The target is an HTH merR-type domain-containing protein from Hyphomicrobiales.

Target sequence: MSRPSFALAAASTHEGRSPNPAATETESVGGFTISDLARDFDVTLRTLRFYESRGLLAPARSGMTRIYSSRDRARLALILKGKQLGFTLVEIRAMLANEEKKGEAAEGSASVGGLQLSHEQVTEQLELLRSQRKEIEEAIAELEATQARFRKA

Starting binder: QSLIDRLAFRKFQKKKIDLKIDFLEKLREMIEKGSSDEELERTLAEYLQALKELREEYAFEEEERARAAQ

Computed backbone of the complex, before any changes:
């Protein structure tokens, strides 16, 4: 004899996820506070405000309070993944912006470390990195030339 | 000494960018071929390991230069 009410609640999963009548969830809160995100991801409030100032997060306003949506929370997760992959914040912003432009079904894409990357996004990122590499190569050549002059003296 | 340190840092930056470029070129190829999630994860893990080793190598070399300067 199963517990139909519990199994039905579990099947709806809304009971296990803090029973959430859709109307109530919509009216009360549609997202997370800055403190919620800081706690959930073990980051400082200063870090979250920094990401906002850099255009990586864009919380809505509910009166005077910043409210981060589920999508903002997912964006924060992706930002932290990008940093883990060794990308700069500029590079991460480009990846997030292209993901939004691409929209939903990204045929010819791959999920890497939780980031959905399309062929187009990867190609644009490669162009950026190759340009940066050229600048660094020029700086290296200049420093090596300077070093060679010191050795001759 | 400052010149040696600056050159070493720039070479480290270039090596990091080379790793990123190599990783993204492989990813683009895998997207074109429709590679499996397992292959993608393996490629990512290899990249992260190489990046970790590069950072450790740079830190070790920097420490050696500081000792040699004493």
């Amino acid at each position: 004899m199963s517990r139909p009410s519990f199994a039905l609640a579990a099947a709806s999963t809304h009971e296990g996820r803090s029973p959430n009548p859709a109307a109530t969830e919509t009216e009360s809160v549609g997202g997370f506070t800055i403190s919620d995100l800081a706690r959930d991801f073990d980051v400082t409030l200063r870090t979250l405000r920094f990401y906002e100032s850099r255009g990586l997060l864009a919380p809505a306003r509910s009166g005077m309070t910043r409210i981060y949506s589920s999508r903002d929370r997912a964006r924060l997760a992706l930002i932290l993944k990008g940093k883990q992959l060794g990308f700069t914040l500029v590079e991460i912003r480009a990846m997030l912006a292209n993901e939004e432009k691409k929209g939903e079904a990204a045929e010819g894409s791959a999920s890497v470390g939780g980031l959905q990357l399309s062929h187009e996004q990867v190609t644009e990122q490669l162009e950026l990195l190759r340009s940066q590499r050229k600048e660094i190569e020029e700086a290296i050549a200049e420093l090596e030339a300077t070093q060679a002059r010191f050795r001759k003296a | 000494q400052s010149l040696i340190d600056r050159l070493a840092f720039r070479k480290f930056q270039k090596k990091k960018i080379d790793l990123k470029i190599d990783f993204l070129e492989k990813l683009r190829e895998m997207i074109e071929k429709g590679s499996s999630d397992e292959e993608l994860e393996r490629t990512l893990a290899e990249y992260l390991q190489a990046l970790k080793e590069l950072r450790e190598e740079y830190a070790f070399e920097e420490e050696e230069r500081a000792r040699a300067a004493q």

All structures and outcomes here are computed predictions, and none has been tested experimentally.

The first variant combined L3V and L27M in the binder's first helix. Leu3 lay against the target's Leu143, Thr146, Gln147 and Phe150, and Leu27 against its Val112, Leu117 and Val122. The pair was predicted to be neutral, so the starting design remained the parent, the best design so far. Val3 only grazed the target and Met27 kept just Val112, suggesting that the lost contacts were dispensable.

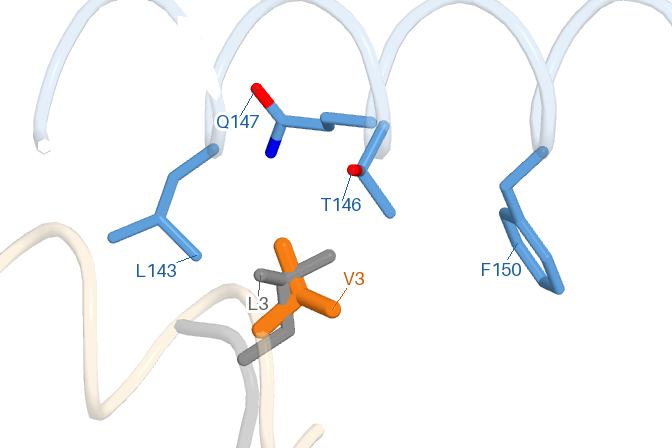
L3V, with the old side chain gray, the new one orange, and target Leu143, Thr146, Gln147 and Phe150 blue. Only one of the repeated predictions is pictured each time, with dashes for its possible hydrogen bonds; the discussion ignores those that don't recur across predictions.

In the second helix, L40V and L44T shortened two leucines, the first touching target Ala110 and the second target Leu85 and Val112. This variant was predicted to bind more tightly and became the parent. Val40 still reached Ala110, while Thr44 only brushed its partners. Smaller side chains may fit better here, though the contacts do not explain the gain.

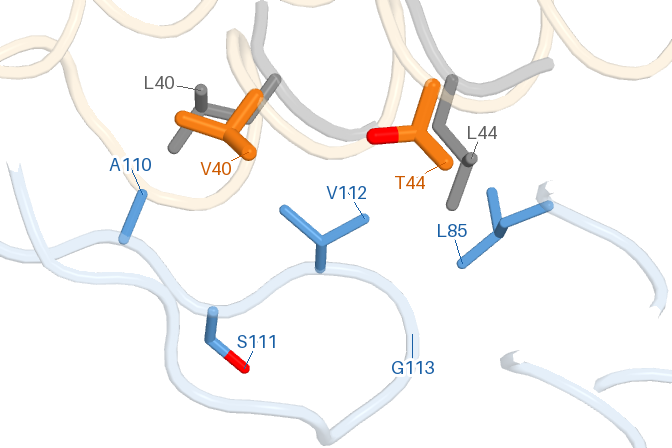
L40V and L44T beside target Leu85, Ala110 and Val112.

L3D put a charge in place of the leucine near target Phe150. Alongside it, K20L replaced a lysine that formed a salt bridge with target Glu91, hydrogen-bonded to the Gly86 backbone and touched Phe87 and Leu129. Together they were predicted to be deleterious. Asp3 found no lasting partner, and Leu20 retained only Leu129. Leucine cannot make lysine's polar interactions, a plausible cost, although Asp3 may share the blame.

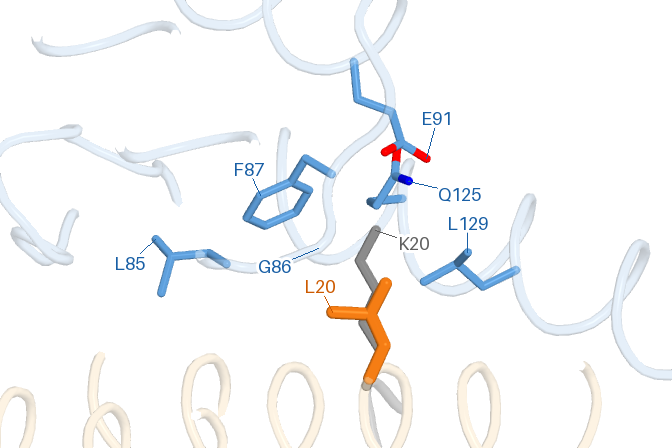
K20L among target Gly86, Phe87, Glu91 and Leu129.

Next came L27A and E32F. In the parent, Leu27 met target Ala110, Val112, Leu117 and Val122, while Glu32 hydrogen-bonded to target His119. The variant was predicted to bind more weakly. Ala27 reached only Val112 and Phe32 made no stable contact, so either reduced hydrophobic bulk or the missing hydrogen bond could be responsible.

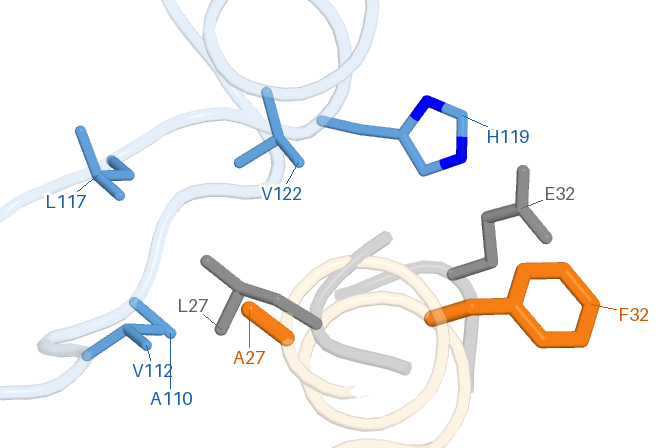
L27A and E32F with target Val112, Leu117, His119 and Val122.

E25S and Y47S placed a serine in each helix. Glu25 had touched target Leu126 and paired with Arg130; Tyr47 had rested on target Leu85 and hydrogen-bonded to its backbone. The combination was predicted to be damaging. Ser25 hardly reached its neighbours and Ser47 lost hold of Leu85, probably because serine is too short for either role.

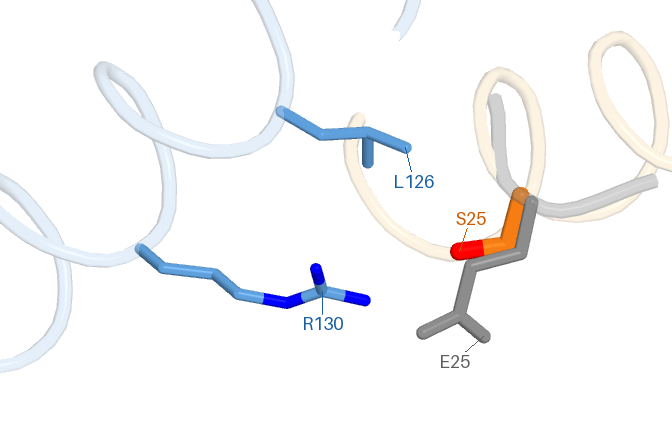
E25S next to target Leu126 and Arg130.

Another variant changed the same glutamate through E25L and added L7S, at a leucine contacting target Ile140, Leu143 and Glu144. These edits were predicted to be tolerated, and the parent stayed. Ser7 kept Leu143, and Leu25 kept target Leu126 without the Arg130 salt bridge. That bridge therefore looked optional, casting suspicion on the tyrosine's loss in the previous variant.

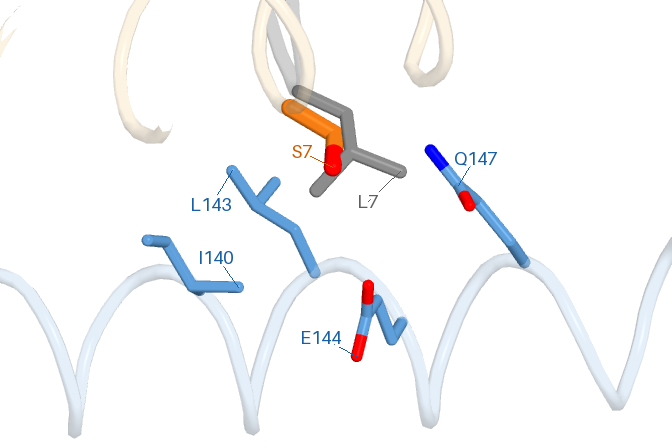
L7S facing target Ile140, Leu143 and Glu144.

K11R exchanged a lysine that touched target Ile140 and paired with Glu144, while L27I reshaped the leucine beside target Ala110, Val112, Leu117 and Val122. The result was predicted to bind better, and both edits were carried forward. Arg11 preserved just the salt bridge, and Ile27 touched only Val112. Elsewhere, binder Thr44 settled against target Leu85, hinting at a change in how the helices sat.

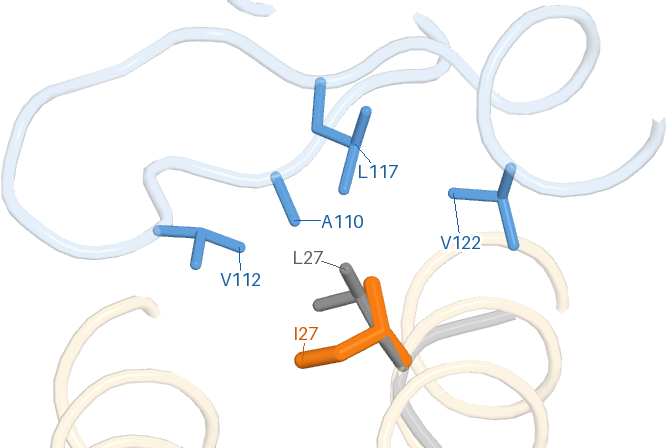
L27I with target Ala110, Val112, Leu117 and Val122.

R11K then reverted the arginine paired with target Glu144, and K52Q altered a second-helix lysine that skimmed target Gln84. Predicted binding was essentially unchanged, and neither edit was kept. Lys11 held the bridge and regained target Ile140, while Gln52 remained marginal. Either positive residue seemed to serve at position 11, making L27I the likelier source of the preceding gain.

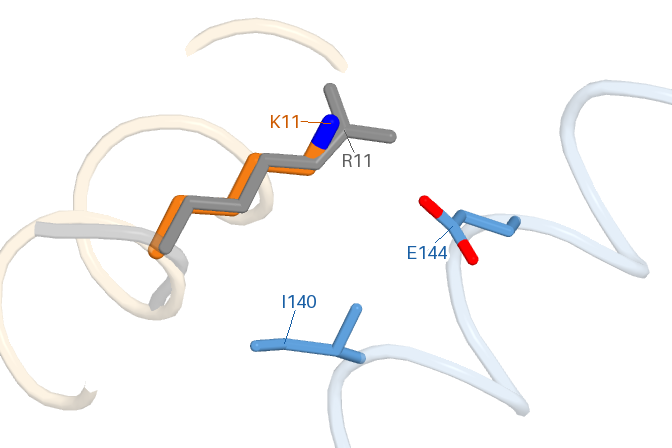
R11K beside target Ile140 and Glu144.

D18R reversed the charge of an aspartate salt-bridged to target Arg133, and T44I enlarged the threonine on target Leu85. This variant was predicted to bind far more weakly. Arg18 had no steady partner, and Ile44 shifted to target Val112. Turning attraction to Arg133 into repulsion is the likely cause, though the edits were not tested separately.

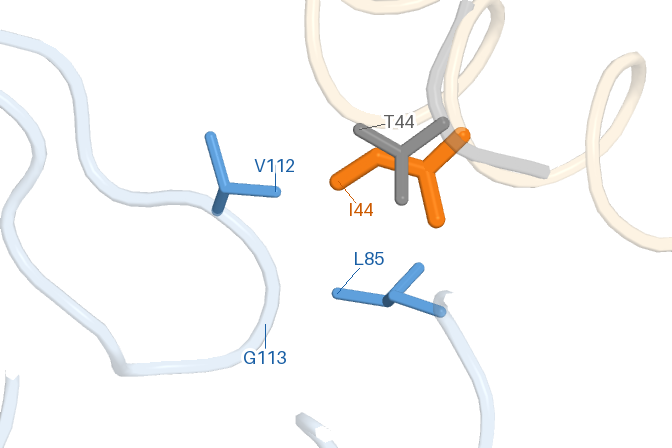
T44I near target Leu85, Val112 and Gly113.

R11M removed the charge facing target Glu144, while L48K added one where a second-helix leucine met target Gln84 and Leu85. The two were predicted to be deleterious. Met11 touched target Ile140 but made no salt bridge, and Lys48 kept only Leu85. The cost could lie in the lost ion pair or in placing a charge against a hydrophobic side chain.

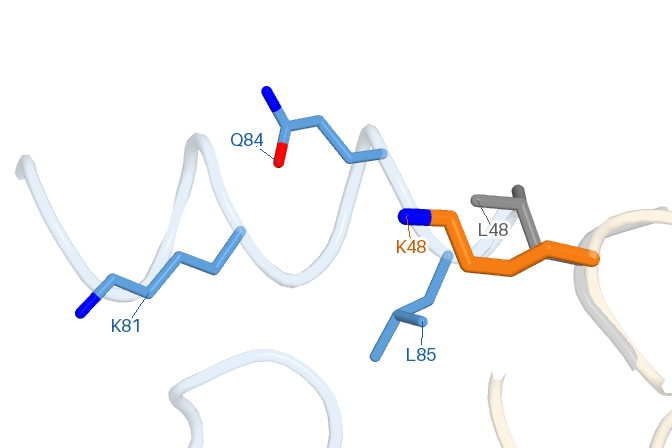
L48K alongside target Lys81, Gln84 and Leu85.

Both L3M and I17V preserved hydrophobic character. Leu3 lay along the target's helix from Leu143 to Phe150, and Ile17, midway along the binder's first helix, touched target Leu129, Gln132 and Arg133. The edits were predicted to be neutral and were not retained. Met3 kept Leu143 and Thr146, and Val17 gave up only Gln132, so both sites appeared to allow some loss of packing.

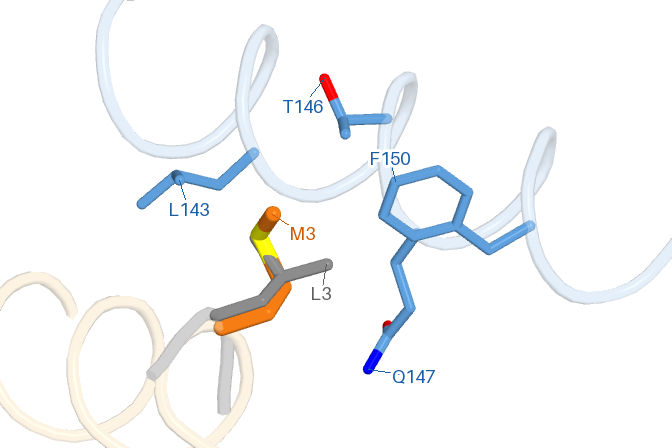
L3M against target Leu143, Thr146, Gln147 and Phe150.

I4H changed a residue that only grazed target Gln147, and I27L restored leucine where isoleucine contacted target Val112. The variant was predicted to bind worse. His4 made no lasting contact, and Leu27 recovered target Ala110, Leu117 and Val122, but binder Thr44 slipped off target Leu85. With position 4 so peripheral, this again suggested that isoleucine's shape mattered more at 27 than leucine's wider reach.

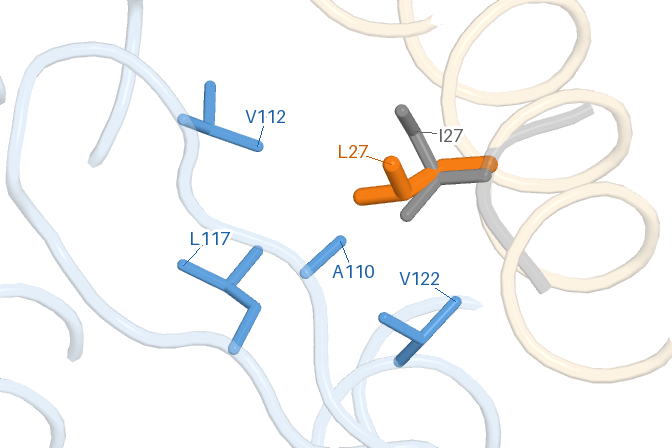
I27L amid target Ala110, Val112, Leu117 and Val122.

Y47F deleted the hydroxyl that bonded to the backbone of target Leu85, and K52E reversed a charge at the edge of target Gln84. The pair was predicted to be severely damaging. Phe47 still leaned on Leu85 without the hydrogen bond, Glu52 had no stable contact, and binder Arg55 lost its bond to the Gln84 backbone. These backbone bonds may anchor the second helix, although the new negative charge could also have hurt.

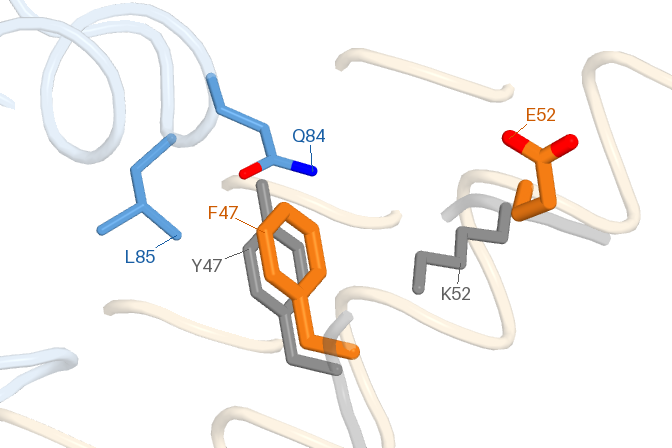
Y47F and K52E by target Gln84 and Leu85.

L24F and V40F introduced aromatic rings where Leu24 touched target Leu126 and Val40 touched target Ala110. Much weaker binding was predicted. Phe24 spread across target Phe87, Val122, Gln125, Leu126 and Leu129, and Phe40 stayed on Ala110. However, binder Ile21 lost Leu126 and binder Arg55 lost its hydrogen bond, suggesting that the added bulk displaced other parts of the interface.

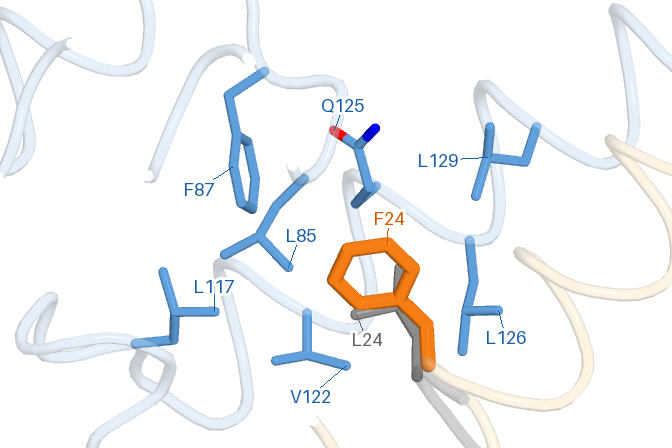
L24F surrounded by target Phe87, Val122, Gln125, Leu126 and Leu129.

I17W enlarged the isoleucine beside target Leu129, Gln132 and Arg133, while V40Q put a polar side chain in place of the valine on target Ala110. This combination was predicted to be tolerated, leaving the parent in place. Trp17 added target Ile136 and a hydrogen bond to Gln132, and Gln40 bonded to the backbone of target Ser111. The new bonds may only have repaid the cost of taking polar groups out of water.

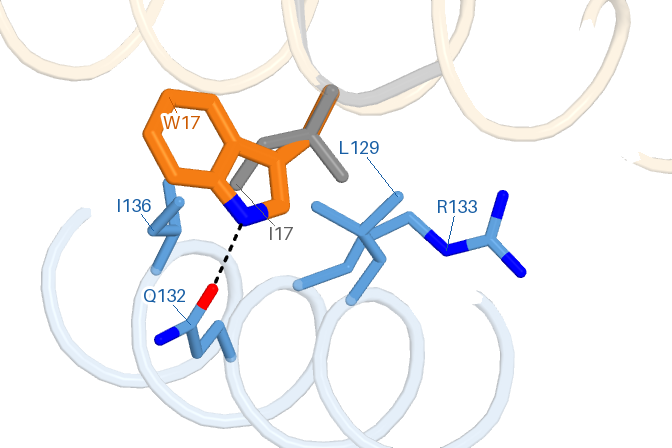
I17W with target Leu129, Gln132, Arg133 and Ile136.

Near the binder's N-terminus, R6V and L7F replaced residues that both touched target Leu143. The variant was predicted to bind about as well as the parent and was set aside. Both new side chains kept Leu143 and Phe7 also reached target Glu144, while binder Leu3 lost most of its contacts. This end of the helix again seemed forgiving.

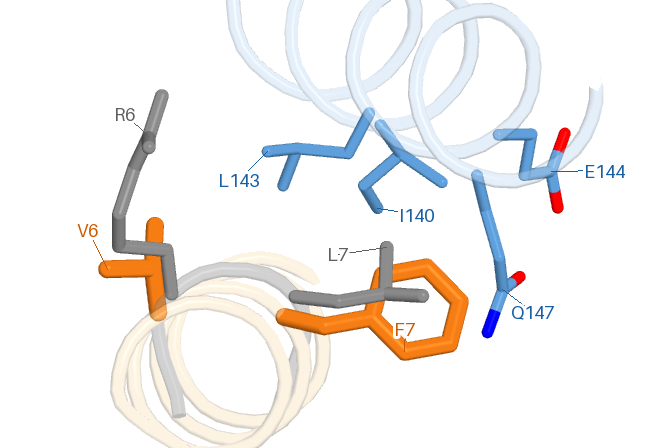
R6V and L7F near target Ile140, Leu143 and Glu144.

L7A trimmed the same leucine on target Leu143, and I21L altered an isoleucine nestled among target Leu126, Leu129, Arg130 and Arg133. The predicted effect was neutral, so the parent stood. Ala7 still met Leu143, and Leu21 lost only Arg130, probably preserving the hydrophobic packing that mattered.

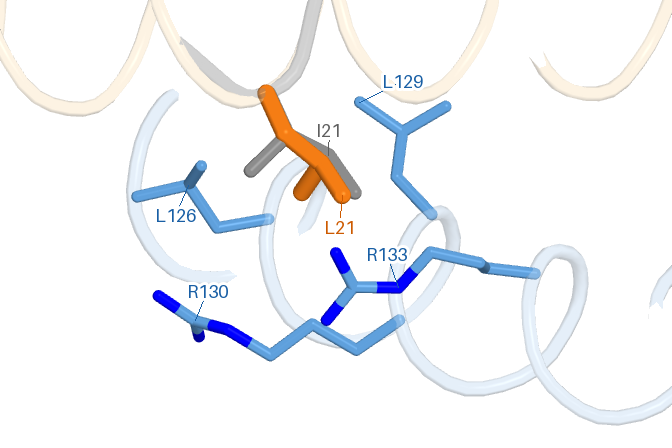
I21L among target Leu126, Leu129, Arg130 and Arg133.

I17V returned at the site facing target Leu129, Gln132 and Arg133, now with F23G, which removed a ring from beside target Val112. This variant was predicted to bind far worse. Val17 again lost Gln132, Gly23 made no steady contact, and binder Lys20 lost target Gly86, Phe87 and Glu91. Since I17V had been tolerated earlier, glycine is the likelier culprit, perhaps by both removing packing and loosening the helix.

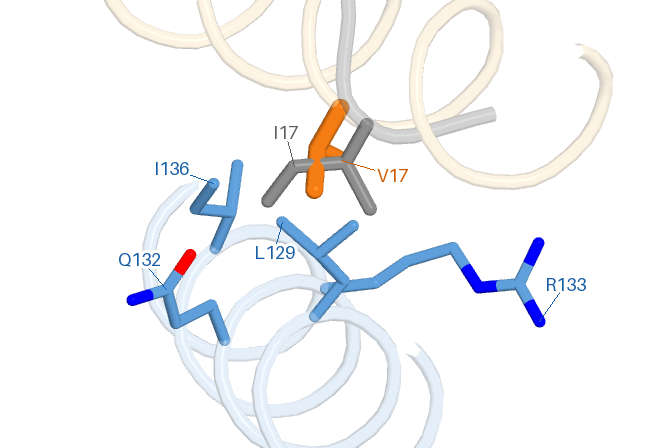
I17V beside target Leu129, Gln132, Arg133 and Ile136.

I31Y replaced an isoleucine touching target Gly108, Ser109, Ala110 and His119, and Y47F again removed the hydroxyl bonded to target Leu85. The edits were predicted to be strongly deleterious. Tyr31 traded Gly108 and Ser109 for target Leu117 and Ser118, bonding to the Leu117 backbone, while Phe47 scarcely reached Leu85. Tyr31 may have been too bulky, but every variant lacking Tyr47 fared poorly, which points to its hydrogen bond.

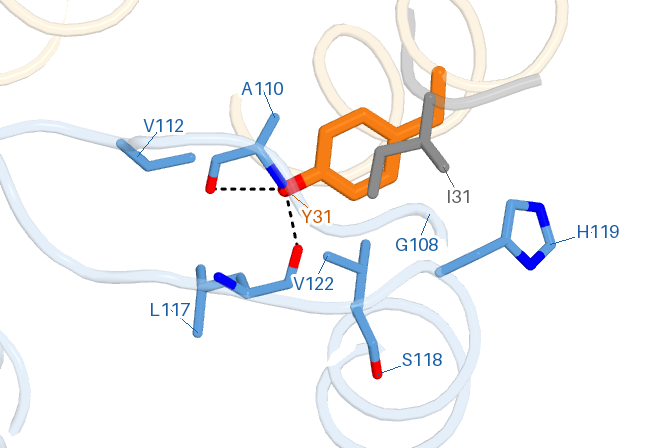
I31Y with target Gly108, Ala110, Leu117, Ser118 and His119.

The best design overall carried K11R, L27I, L40V and L44T, and was predicted to bind far better than the start, with a confidently modelled interface.

Final sequence: QSLIDRLAFRRFQKKKIDLKIDFLEKIREMIEKGSSDEEVERTTAEYLQALKELREEYAFEEEERARAAQ

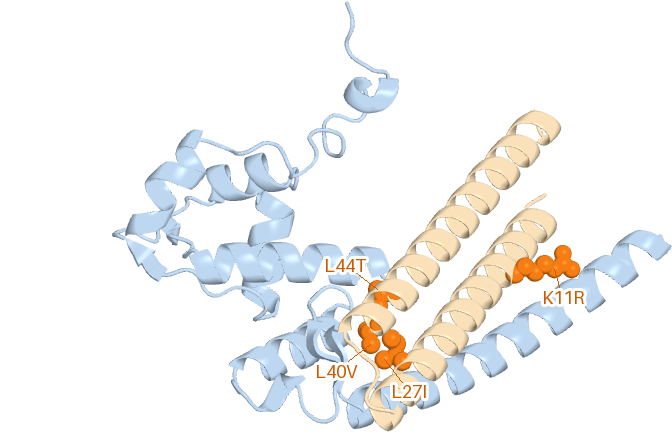
The final complex, with the target pale blue, the binder pale orange and the side chains changed from the start as orange spheres.

Against this target, the predictions favor a closely fitted hydrophobic face held by specific polar contacts, though paired edits leave each position's role an inference. On the binder's first helix, they favor Asp18 opposite target Arg133, Lys20 reaching target Glu91 and the Gly86 backbone, lysine or arginine at 11 for target Glu144, and possibly Glu32 for target His119. The hydrophobic face did best with isoleucine or leucine at 21, and with Phe23 and Ile27 against target Val112. On the second helix, the predictions favor Tyr47 bonded to the backbone of target Leu85, Leu48 beside it, and the compact pair Val40 and Thr44.

Binder positions 3, 6, 7, 17 and 25 accepted at least some substitutions. The changes to avoid are those seen in variants with much weaker predicted binding, chiefly a positive charge at 18, glycine at 23, loss of the hydroxyl at 47 and, less certainly, aromatic rings at 24, 31 or 40. Extra contacts alone were a poor guide to a better design.